# Reading a nanobody interface, one swap at a time

The target is the Viral A-type inclusion protein from Mucilaginibacter, and the binder is a nanobody.

Target sequence: MKHLPILALIALLFFSCKDNTRDEKALLSDILKVHDKVMMKDEALMKNKSRVDSLLKLPAKDTTEKAALKSIGMKLTAADDTMGSWMNKFQTDMSGKSHDEVIKYYTDQKKQVMAVDSLVNTAISDADKYFSTHK

Starting binder, the first template: QVQLQESGGGLVQPGGSLRLSCAASGSTFSGKWMGWYRQVPGKERELVATIKDDTDNIFADSARGRFTISRGNAKNTVYLQMNNLKPEDTAVYYCWSSEGILSRRPTWGQGTQVTVSS

Computed backbone of the complex, before any changes:
Amino acid sequence: MKHLPILALIALLFFSCKDNTRDEKALLSDILKVHDKVMMKDEALMKNKSRVDSLLKLPAKDTTEKAALKSIGMKLTAADDTMGSWMNKFQTDMSGKSHDEVIKYYTDQKKQVMAVDSLVNTAISDADKYFSTHK
Amino acid sequence: QVQLQESGGGLVQPGGSLRLSCAASGSTFSGKWMGWYRQVPGKERELVATIKDDTDNIFADSARGRFTISRGNAKNTVYLQMNNLKPEDTAVYYCWSSEGILSRRPTWGQGTQVTVSS
Repeated sequence: MKHLPILALIALLFFSCKDNTRDEKALLSDILKVHDKVMMKDEALMKNKSRVDSLLKLPAKDTTEKAALKSIGMKLTAADDTMGSWMNKFQTDMSGKSHDEVIKYYTDQKKQVMAVDSLVNTAISDADKYFSTHK
Repeated sequence: QVQLQESGGGLVQPGGSLRLSCAASGSTFSGKWMGWYRQVPGKERELVATIKDDTDNIFADSARGRFTISRGNAKNTVYLQMNNLKPEDTAVYYCWSSEGILSRRPTWGQGTQVTVSS
């Protein structure tokens, strides 16, 4: 008739889980915010990509203009592929991982998605600049 | 394809509460992420809260501690309980659904206006 130690053990388990889960979810929320910013630019990325692809199908008047279009197209494709690859690799199931493992993974992923955002912004900006200076 | 319909928006005083509902149709509900984003005019949409199943949820910092998200999988409905509302919570609230936590082409509702005005 002495089962008091079991109740104390259960209470300890409740206390140890609370703060860890909050920090993990906060980092994931930050990752989602950056991803959402990138997704707001997806239409611009696709429109610039489509425009470059269409122009590359036309006869080029000189090799310098065609090379510039190919370079812009490669940057747009690389940005789109990097975003898609990051999304495919992002792990959604953290069950069985320690708090430190989850924090490390999310911290690294936040850095990576910020780099994706920068790459997408640069590709769009380079395309916009090209089209504003060429007829 | 999933179709989303919001309800429960309206005008409320600061410190008040609202409960938003979103009904999903056209697809299986289980295993998908659903949630809420909001948009203040002239600003980008931002996450408020999202949930997969009953327990796996994520909140923006601005919503944490004041809002609760829940999901009735058998009803294909997600709820956002908003308590202690502040003027900065004024926005159009959009229901959102996706196959994964990340998606290039999620499903959006048409939005419901929430206005917190003294």

Every complex and every binding outcome below is a computed prediction from modelled structures, not a measurement.

## 1. Phe59, Ile101 and Ser103

Does a round with Phe59 to Trp in CDR2, plus Ile101 to Pro and Ser103 to Gly in CDR3, weaken or strengthen the binder's grip on the target?

Result: Weakens it, by prediction, so the template stays. Before the swaps, Phe59 makes a backbone hydrogen bond to the target's Ser29, Ile101 packs against its Leu32, and Ser103 makes only light contact. Afterwards the model finds no placement it trusts. Proline offers less greasy surface than isoleucine, which may be part of the trouble.

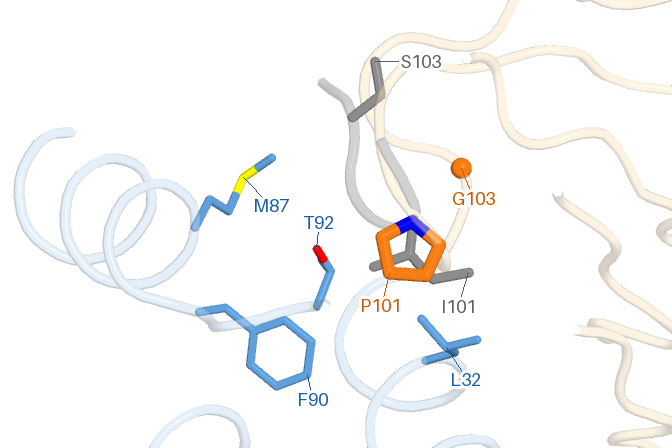
Ile101 to Pro and Ser103 to Gly, laid onto the earlier design's pose near target Leu32, Met87, Phe90 and Thr92; old side chains are gray, new ones orange and target residues blue. These views use one predicted model apiece and draw its polar contacts as dashes; the text follows the consensus of the predictions, so the two can differ.

## 2. Thr55, Phe59 and Leu102

What do Thr55 to Trp and Phe59 to Leu, both in CDR2, and Leu102 to Val in CDR3 do to the strength of the complex?

Result: Nothing notable is predicted, and the template stays. Val102 still packs on the target's His35, Trp86, Met87 and Phe90, as Leu102 does; both are apolar, which probably helps. The binder's Asn57 loses its hydrogen bond to Lys25 and residue 59 its bond to Ser29, while Ser103 gains a backbone hydrogen bond to His35.

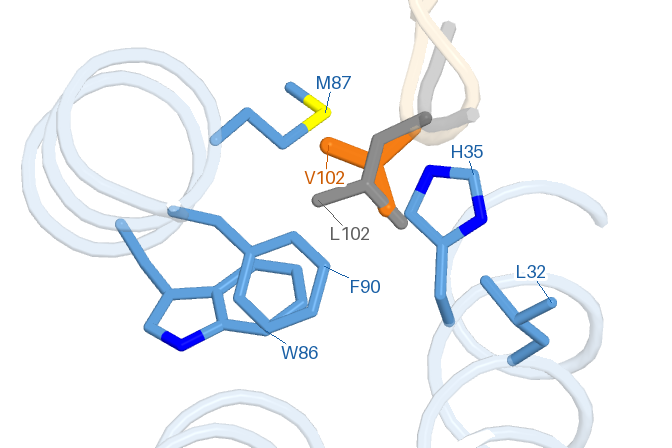
Leu102 to Val, with target Leu32, His35, Trp86, Met87 and Phe90.

## 3. Asp53, Asn57 and Arg105

What affinity change is expected from Asp53 to Ser and Asn57 to Ser in CDR2, with Arg105 to Tyr in CDR3?

Result: An increase is predicted, and all three swaps join the template. Yet the contacts hardly explain it. Residue 53 has no steady target contact before or after. Ser57 still reaches the target's Lys25, now through its backbone. Tyr105, like Arg105, only grazes Asp42, and the neighbouring Arg104 even loses its packing on Met87.

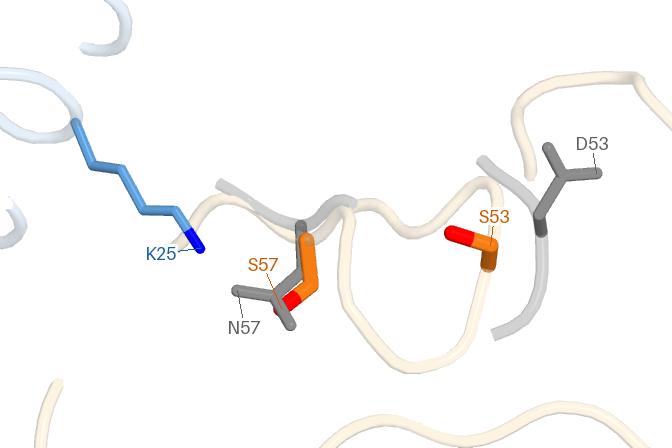
Asn57 to Ser and Asp53 to Ser, with target Lys25.

## 4. Ser57, Ile58 and Leu102

What is the best estimate: do Ser57 to Gly and Ile58 to Phe in CDR2, with Leu102 to Phe in CDR3, strengthen, weaken or preserve binding?

Result: Weakens it by a large margin, on this estimate; the template stays. Ile58 had packed on the target's Leu28, Ser29 and Leu32, and Leu102 on His35, Trp86, Met87 and Phe90. No reliable arrangement replaces those contacts. Phenylalanine is apolar too, so its extra bulk is a likelier problem than its polarity.

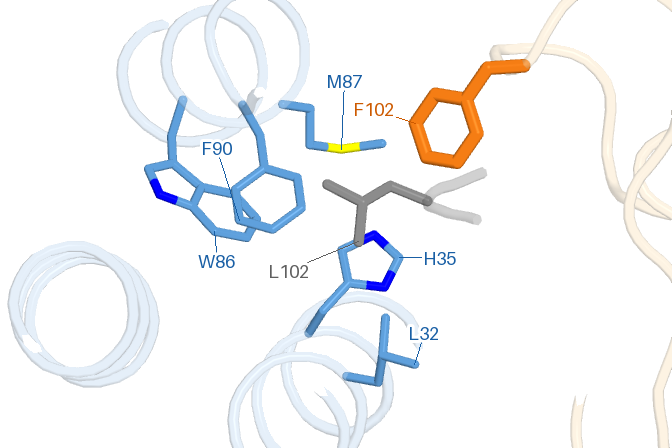
Leu102 to Phe, laid onto the earlier design's pose, with target Leu32, His35, Trp86, Met87 and Phe90.

## 5. Ser57, Ser103 and Arg104

Do Ser57 to Asp in CDR2, and Ser103 to Gln and Arg104 to Trp in CDR3, weaken or strengthen the grip?

Result: Weakens it greatly, by prediction, and the template is unchanged. Arg104 had formed salt bridges with the target's Asp42 and Asp80 while packing on Met39. Tryptophan carries no positive charge to pair with those acids, a plausible reason for the loss, though the three swaps cannot be separated. The modelled pose is too uncertain to show new contacts.

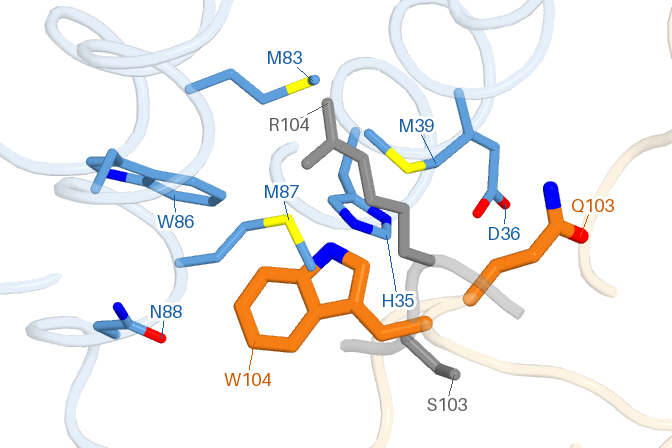
Arg104 to Trp and Ser103 to Gln, laid onto the earlier design's pose, with target His35, Asp36, Met39, Met83, Trp86, Met87 and Asn88.

## 6. Ile101, Leu102 and Ser103

What do three neighbouring CDR3 swaps, Ile101 to Asp, Leu102 to Gln and Ser103 to Leu, do to the strength of the complex?

Result: They weaken it greatly, the model predicts, so the template stays. Ile101 had packed on the target's Leu32, and Leu102 on the His35, Trp86, Met87 and Phe90 patch. Asp and Gln bring charge and polarity to largely greasy surroundings, a likely mismatch. The model offers no dependable docking to inspect.

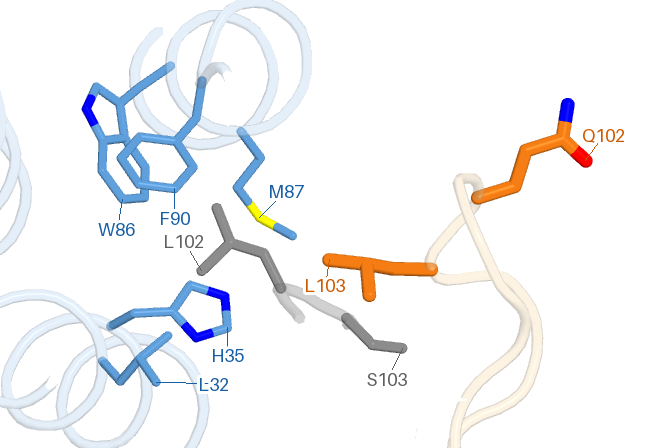
Ser103 to Leu and Leu102 to Gln, laid onto the earlier design's pose, with target Leu32, His35, Trp86, Met87 and Phe90.

## 7. Ile58, Ile101 and Leu102

What is the expected affinity change for Ile58 to Arg in CDR2, with Ile101 to Ser and Leu102 to Phe in CDR3?

Result: A large decrease is expected, and the template holds. All three original side chains are apolar and pack on the target: Ile58 on Leu28, Ser29 and Leu32, Ile101 on Leu32, and Leu102 on the patch around Trp86. Arg58 and Ser101 are polar replacements, which probably suit those places poorly. No trustworthy pose emerges.

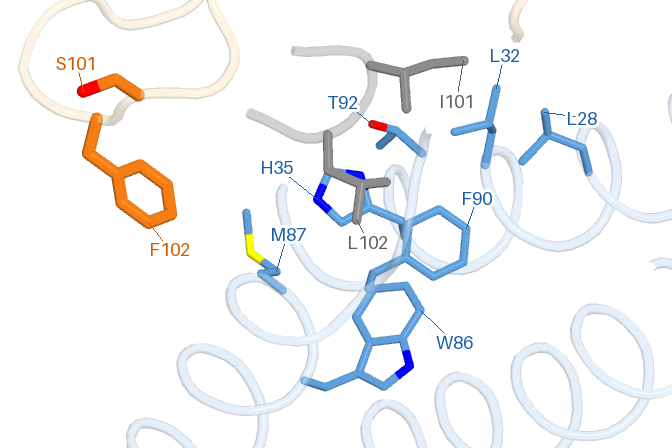
Leu102 to Phe and Ile101 to Ser, laid onto the earlier design's pose, with target Leu28, Leu32, His35, Trp86, Met87, Phe90 and Thr92.

## 8. Phe59, Leu102 and Ser103

Would Phe59 to Trp in CDR2, with Leu102 to Ile and Ser103 to Thr in CDR3, strengthen, weaken or preserve binding, as a best estimate?

Result: Weakens it, by this estimate; the template stays. The binder shifts, and Ile102 loses the steady packing Leu102 had on His35, Trp86, Met87 and Phe90. Also gone are framework Glu44's packing on Met40 and Ser57's backbone hydrogen bond to Lys25. Isoleucine is as greasy as leucine but differently branched, so shape may matter here.

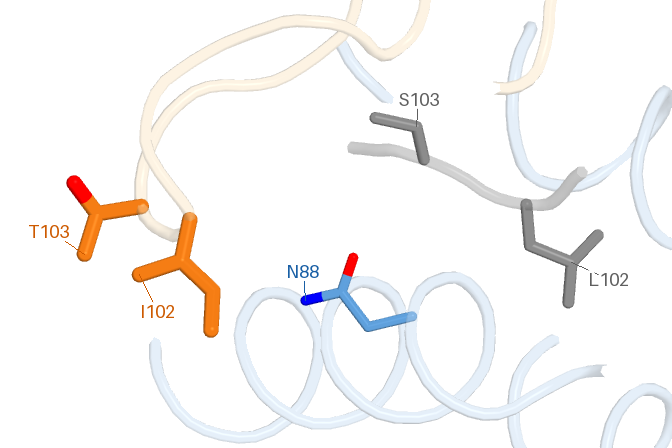
Leu102 to Ile and Ser103 to Thr, with the old binder laid onto the new pose, and target Asn88.

## 9. Ile101, Leu102 and Tyr105

Do the CDR3 swaps Ile101 to Val, Leu102 to Val and Tyr105 to Asp weaken or strengthen the grip?

Result: Weakens it greatly, by prediction, and nothing carries forward. Val102 appeared in round 2 without notable harm, so it is not an obvious culprit alone. Tyr105 sits lightly against the target's Asp42; an aspartate there would put like charges close together, a possible cause. The model yields no firm pose to test that idea.

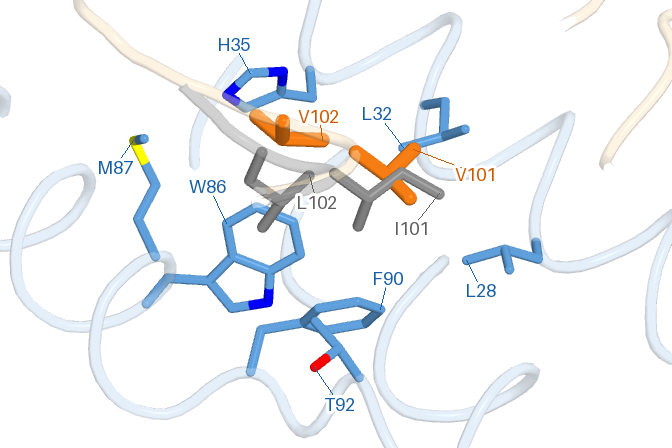
Leu102 to Val and Ile101 to Val, laid onto the earlier design's pose, with target Leu28, Leu32, His35, Trp86, Met87, Phe90 and Thr92.

## 10. Ile58, Leu102 and Arg104

What do Ile58 to Leu in CDR2, and Leu102 to Tyr and Arg104 to Leu in CDR3, do to the strength of the complex?

Result: They weaken it greatly, by prediction; the template stays. Leu104 cannot form the salt bridges that Arg104 makes with the target's Asp42 and Asp80, which likely contributes. Tyr102 is also bulkier and more polar than leucine. With no credible pose, the shares of blame remain unknown.

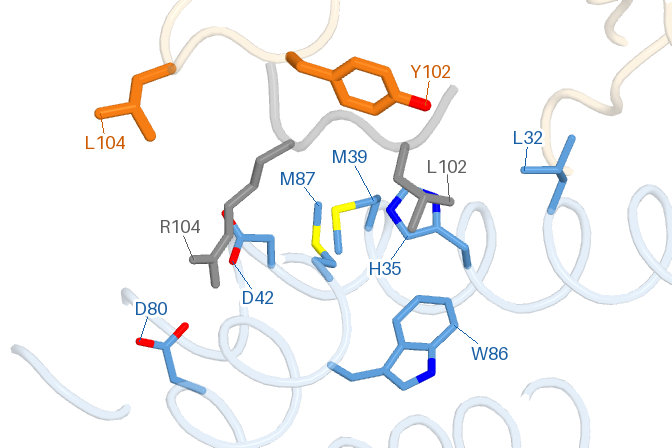
Leu102 to Tyr and Arg104 to Leu, laid onto the earlier design's pose, with target Leu32, His35, Met39, Asp42, Asp80, Trp86 and Met87.

## 11. Ile101, Ser103 and Arg104

What affinity change is expected when CDR3 takes Ile101 to Arg, Ser103 to Arg and Arg104 to Asn?

Result: A decrease is predicted, so the template stays. The binder adopts a different pose, in which Arg101 pairs with the target's Asp42 and Arg103 with Asp81, while Asn104 holds nothing steadily. New salt bridges do form, but they apparently do not repay the loss of Ile101's packing and Arg104's own pairings.

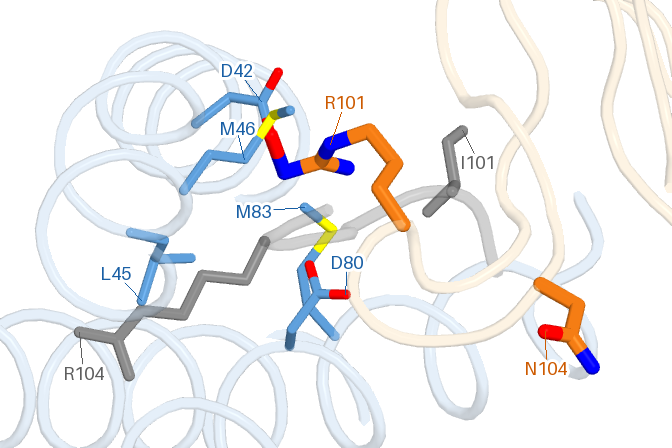
Ile101 to Arg and Arg104 to Asn, with the old binder laid onto the new pose, and target Asp42, Leu45, Met46, Asp80 and Met83.

## 12. Leu102, Ser103 and Tyr105

As a best estimate, do the CDR3 swaps Leu102 to Pro, Ser103 to Tyr and Tyr105 to Gln strengthen, weaken or preserve binding?

Result: Weakens it greatly, by this estimate, and the template is kept. Leu102 packs on His35, Trp86, Met87 and Phe90; proline is smaller and more rigid, so it may fill that place badly. Ser103 and Tyr105 make only slight contacts beforehand, and no convincing pose shows what their replacements do.

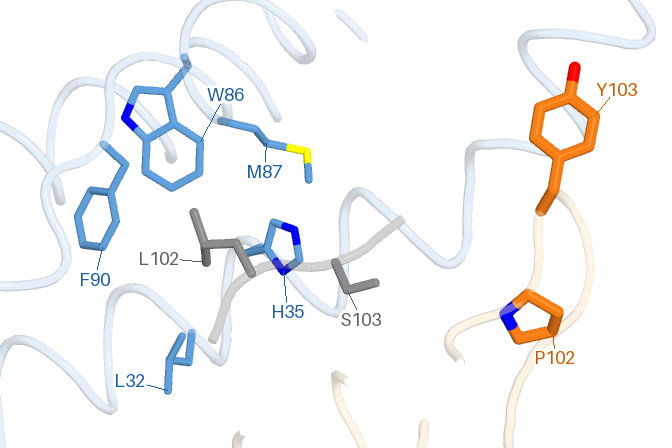
Leu102 to Pro and Ser103 to Tyr, laid onto the earlier design's pose, with target Leu32, His35, Trp86, Met87 and Phe90.

## 13. Thr55, Ile58 and Glu99

Do Thr55 to Asp and Ile58 to Val in CDR2, with Glu99 to Pro in CDR3, weaken or strengthen the grip?

Result: Strengthens it, by prediction, and all three enter the template. Val58 keeps its packing on the target's Leu28 and Ser29 but gives up Leu32. Asp55 lies lightly against Lys25, where opposite charges may help. Residue 99 has no steady target contact either way, so the contacts explain the gain only in part.

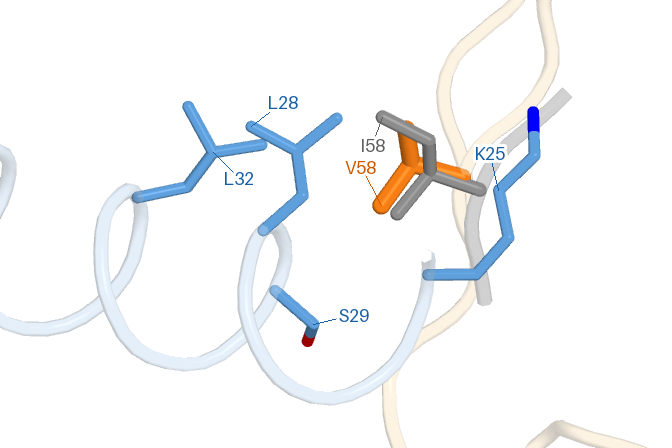
Ile58 to Val, with target Lys25, Leu28, Ser29 and Leu32.

## 14. Phe29, Trp33 and Ile101

What do Phe29 to Leu and Trp33 to Tyr in CDR1, with Ile101 to Leu in CDR3, do to the strength of the complex?

Result: They weaken it greatly, the model predicts; the template stays. The contacts do not explain this. Leu101 keeps Leu28 and Leu32 and adds Thr92, Tyr33 brushes Thr92, and the binder's Asp56 gains a salt bridge with Lys25. Residue 29 has no steady target contact before or after.

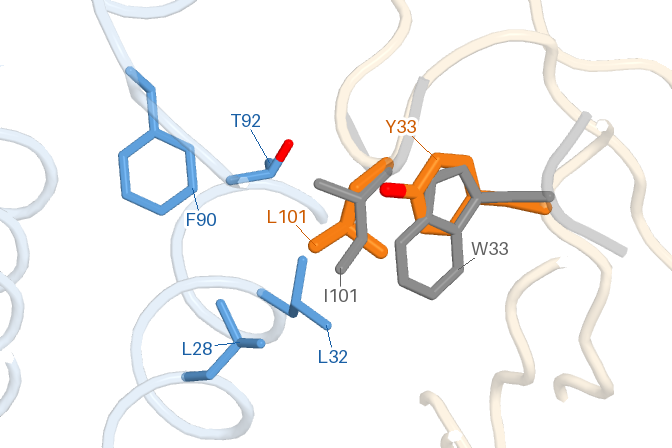
Ile101 to Leu and Trp33 to Tyr, with target Leu28, Leu32, Phe90 and Thr92.

## 15. Trp33, Gly100 and Ile101

What is the expected affinity change for Trp33 to Tyr in CDR1, with Gly100 to Glu and Ile101 to Leu in CDR3?

Result: An increase is predicted, and all three swaps join the template. Leu101 packs on the target's Leu32 and Thr92, and Asp56 pairs with Lys25. Arg104 regains Met87 and adds a hydrogen bond to the backbone of Asp80, which may steady the complex. Glu100 itself has no steady target contact. Two swaps are shared with round 14, so the contrast lies in keeping Phe29, adding Glu100, or both.

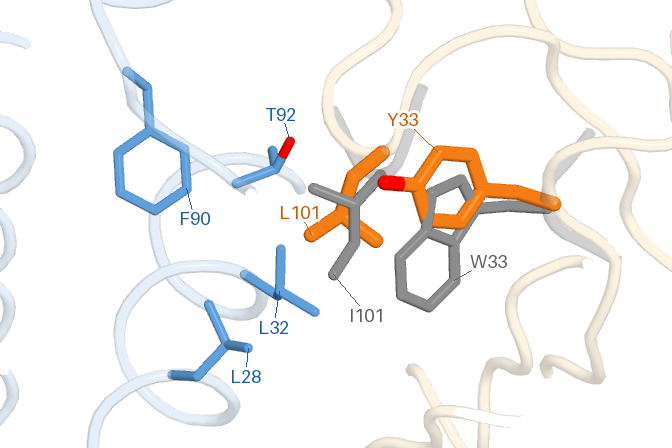
Ile101 to Leu and Trp33 to Tyr, with target Leu28, Leu32, Phe90 and Thr92.

## What this target wants from a binder

The template after round 15 is the best design overall, predicted to bind far better than the start, with moderate confidence in its interface.

Final binder: QVQLQESGGGLVQPGGSLRLSCAASGSTFSGKYMGWYRQVPGKERELVATIKSDDDSVFADSARGRFTISRGNAKNTVYLQMNNLKPEDTAVYYCWSSPELLSRYPTWGQGTQVTVSS

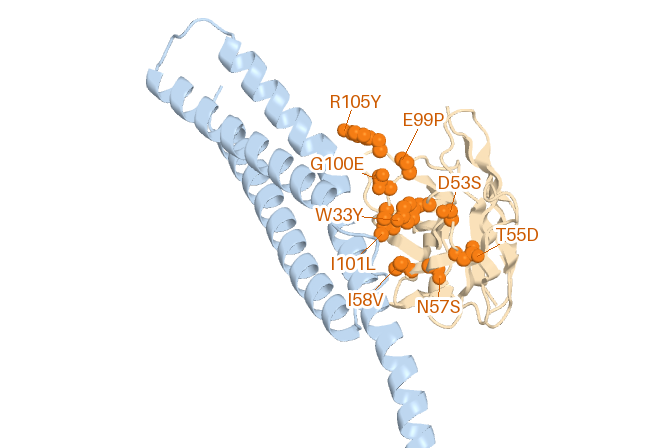
The whole final complex, with the target pale blue, the binder pale orange, and the side chains that differ from the start shown as orange spheres.

The predictions favor a greasy centre flanked by charge. At 102, leucine packs on the target's His35, Trp86, Met87 and Phe90. Valine was tolerated once, but rounds with Phe, Tyr, Gln, Ile or Pro there all fared worse. At 101, keep an apolar side chain that reaches Leu32: leucine features in the best design, though also in a failed round, while rounds with Asp, Ser, Arg, Pro or Val lost ground.

At 104, keep arginine for the target's Asp42 and Asp80; every round replacing it was predicted weaker. At 58, compact valine is favored, and rounds with Phe, Arg or Leu did poorly. Near Lys25, acids at 55 and 56 look suitable, but Asp57 came in a losing round, while Ser57 came in a winning one. At 105, tyrosine is favored over Asp or Gln.

Avoid polar groups in the greasy centre and extra bulk at 58 or 102. Leave Ser103 alone too, since every round that changed it lost. Because swaps came in threes, these remain leanings rather than proven single effects.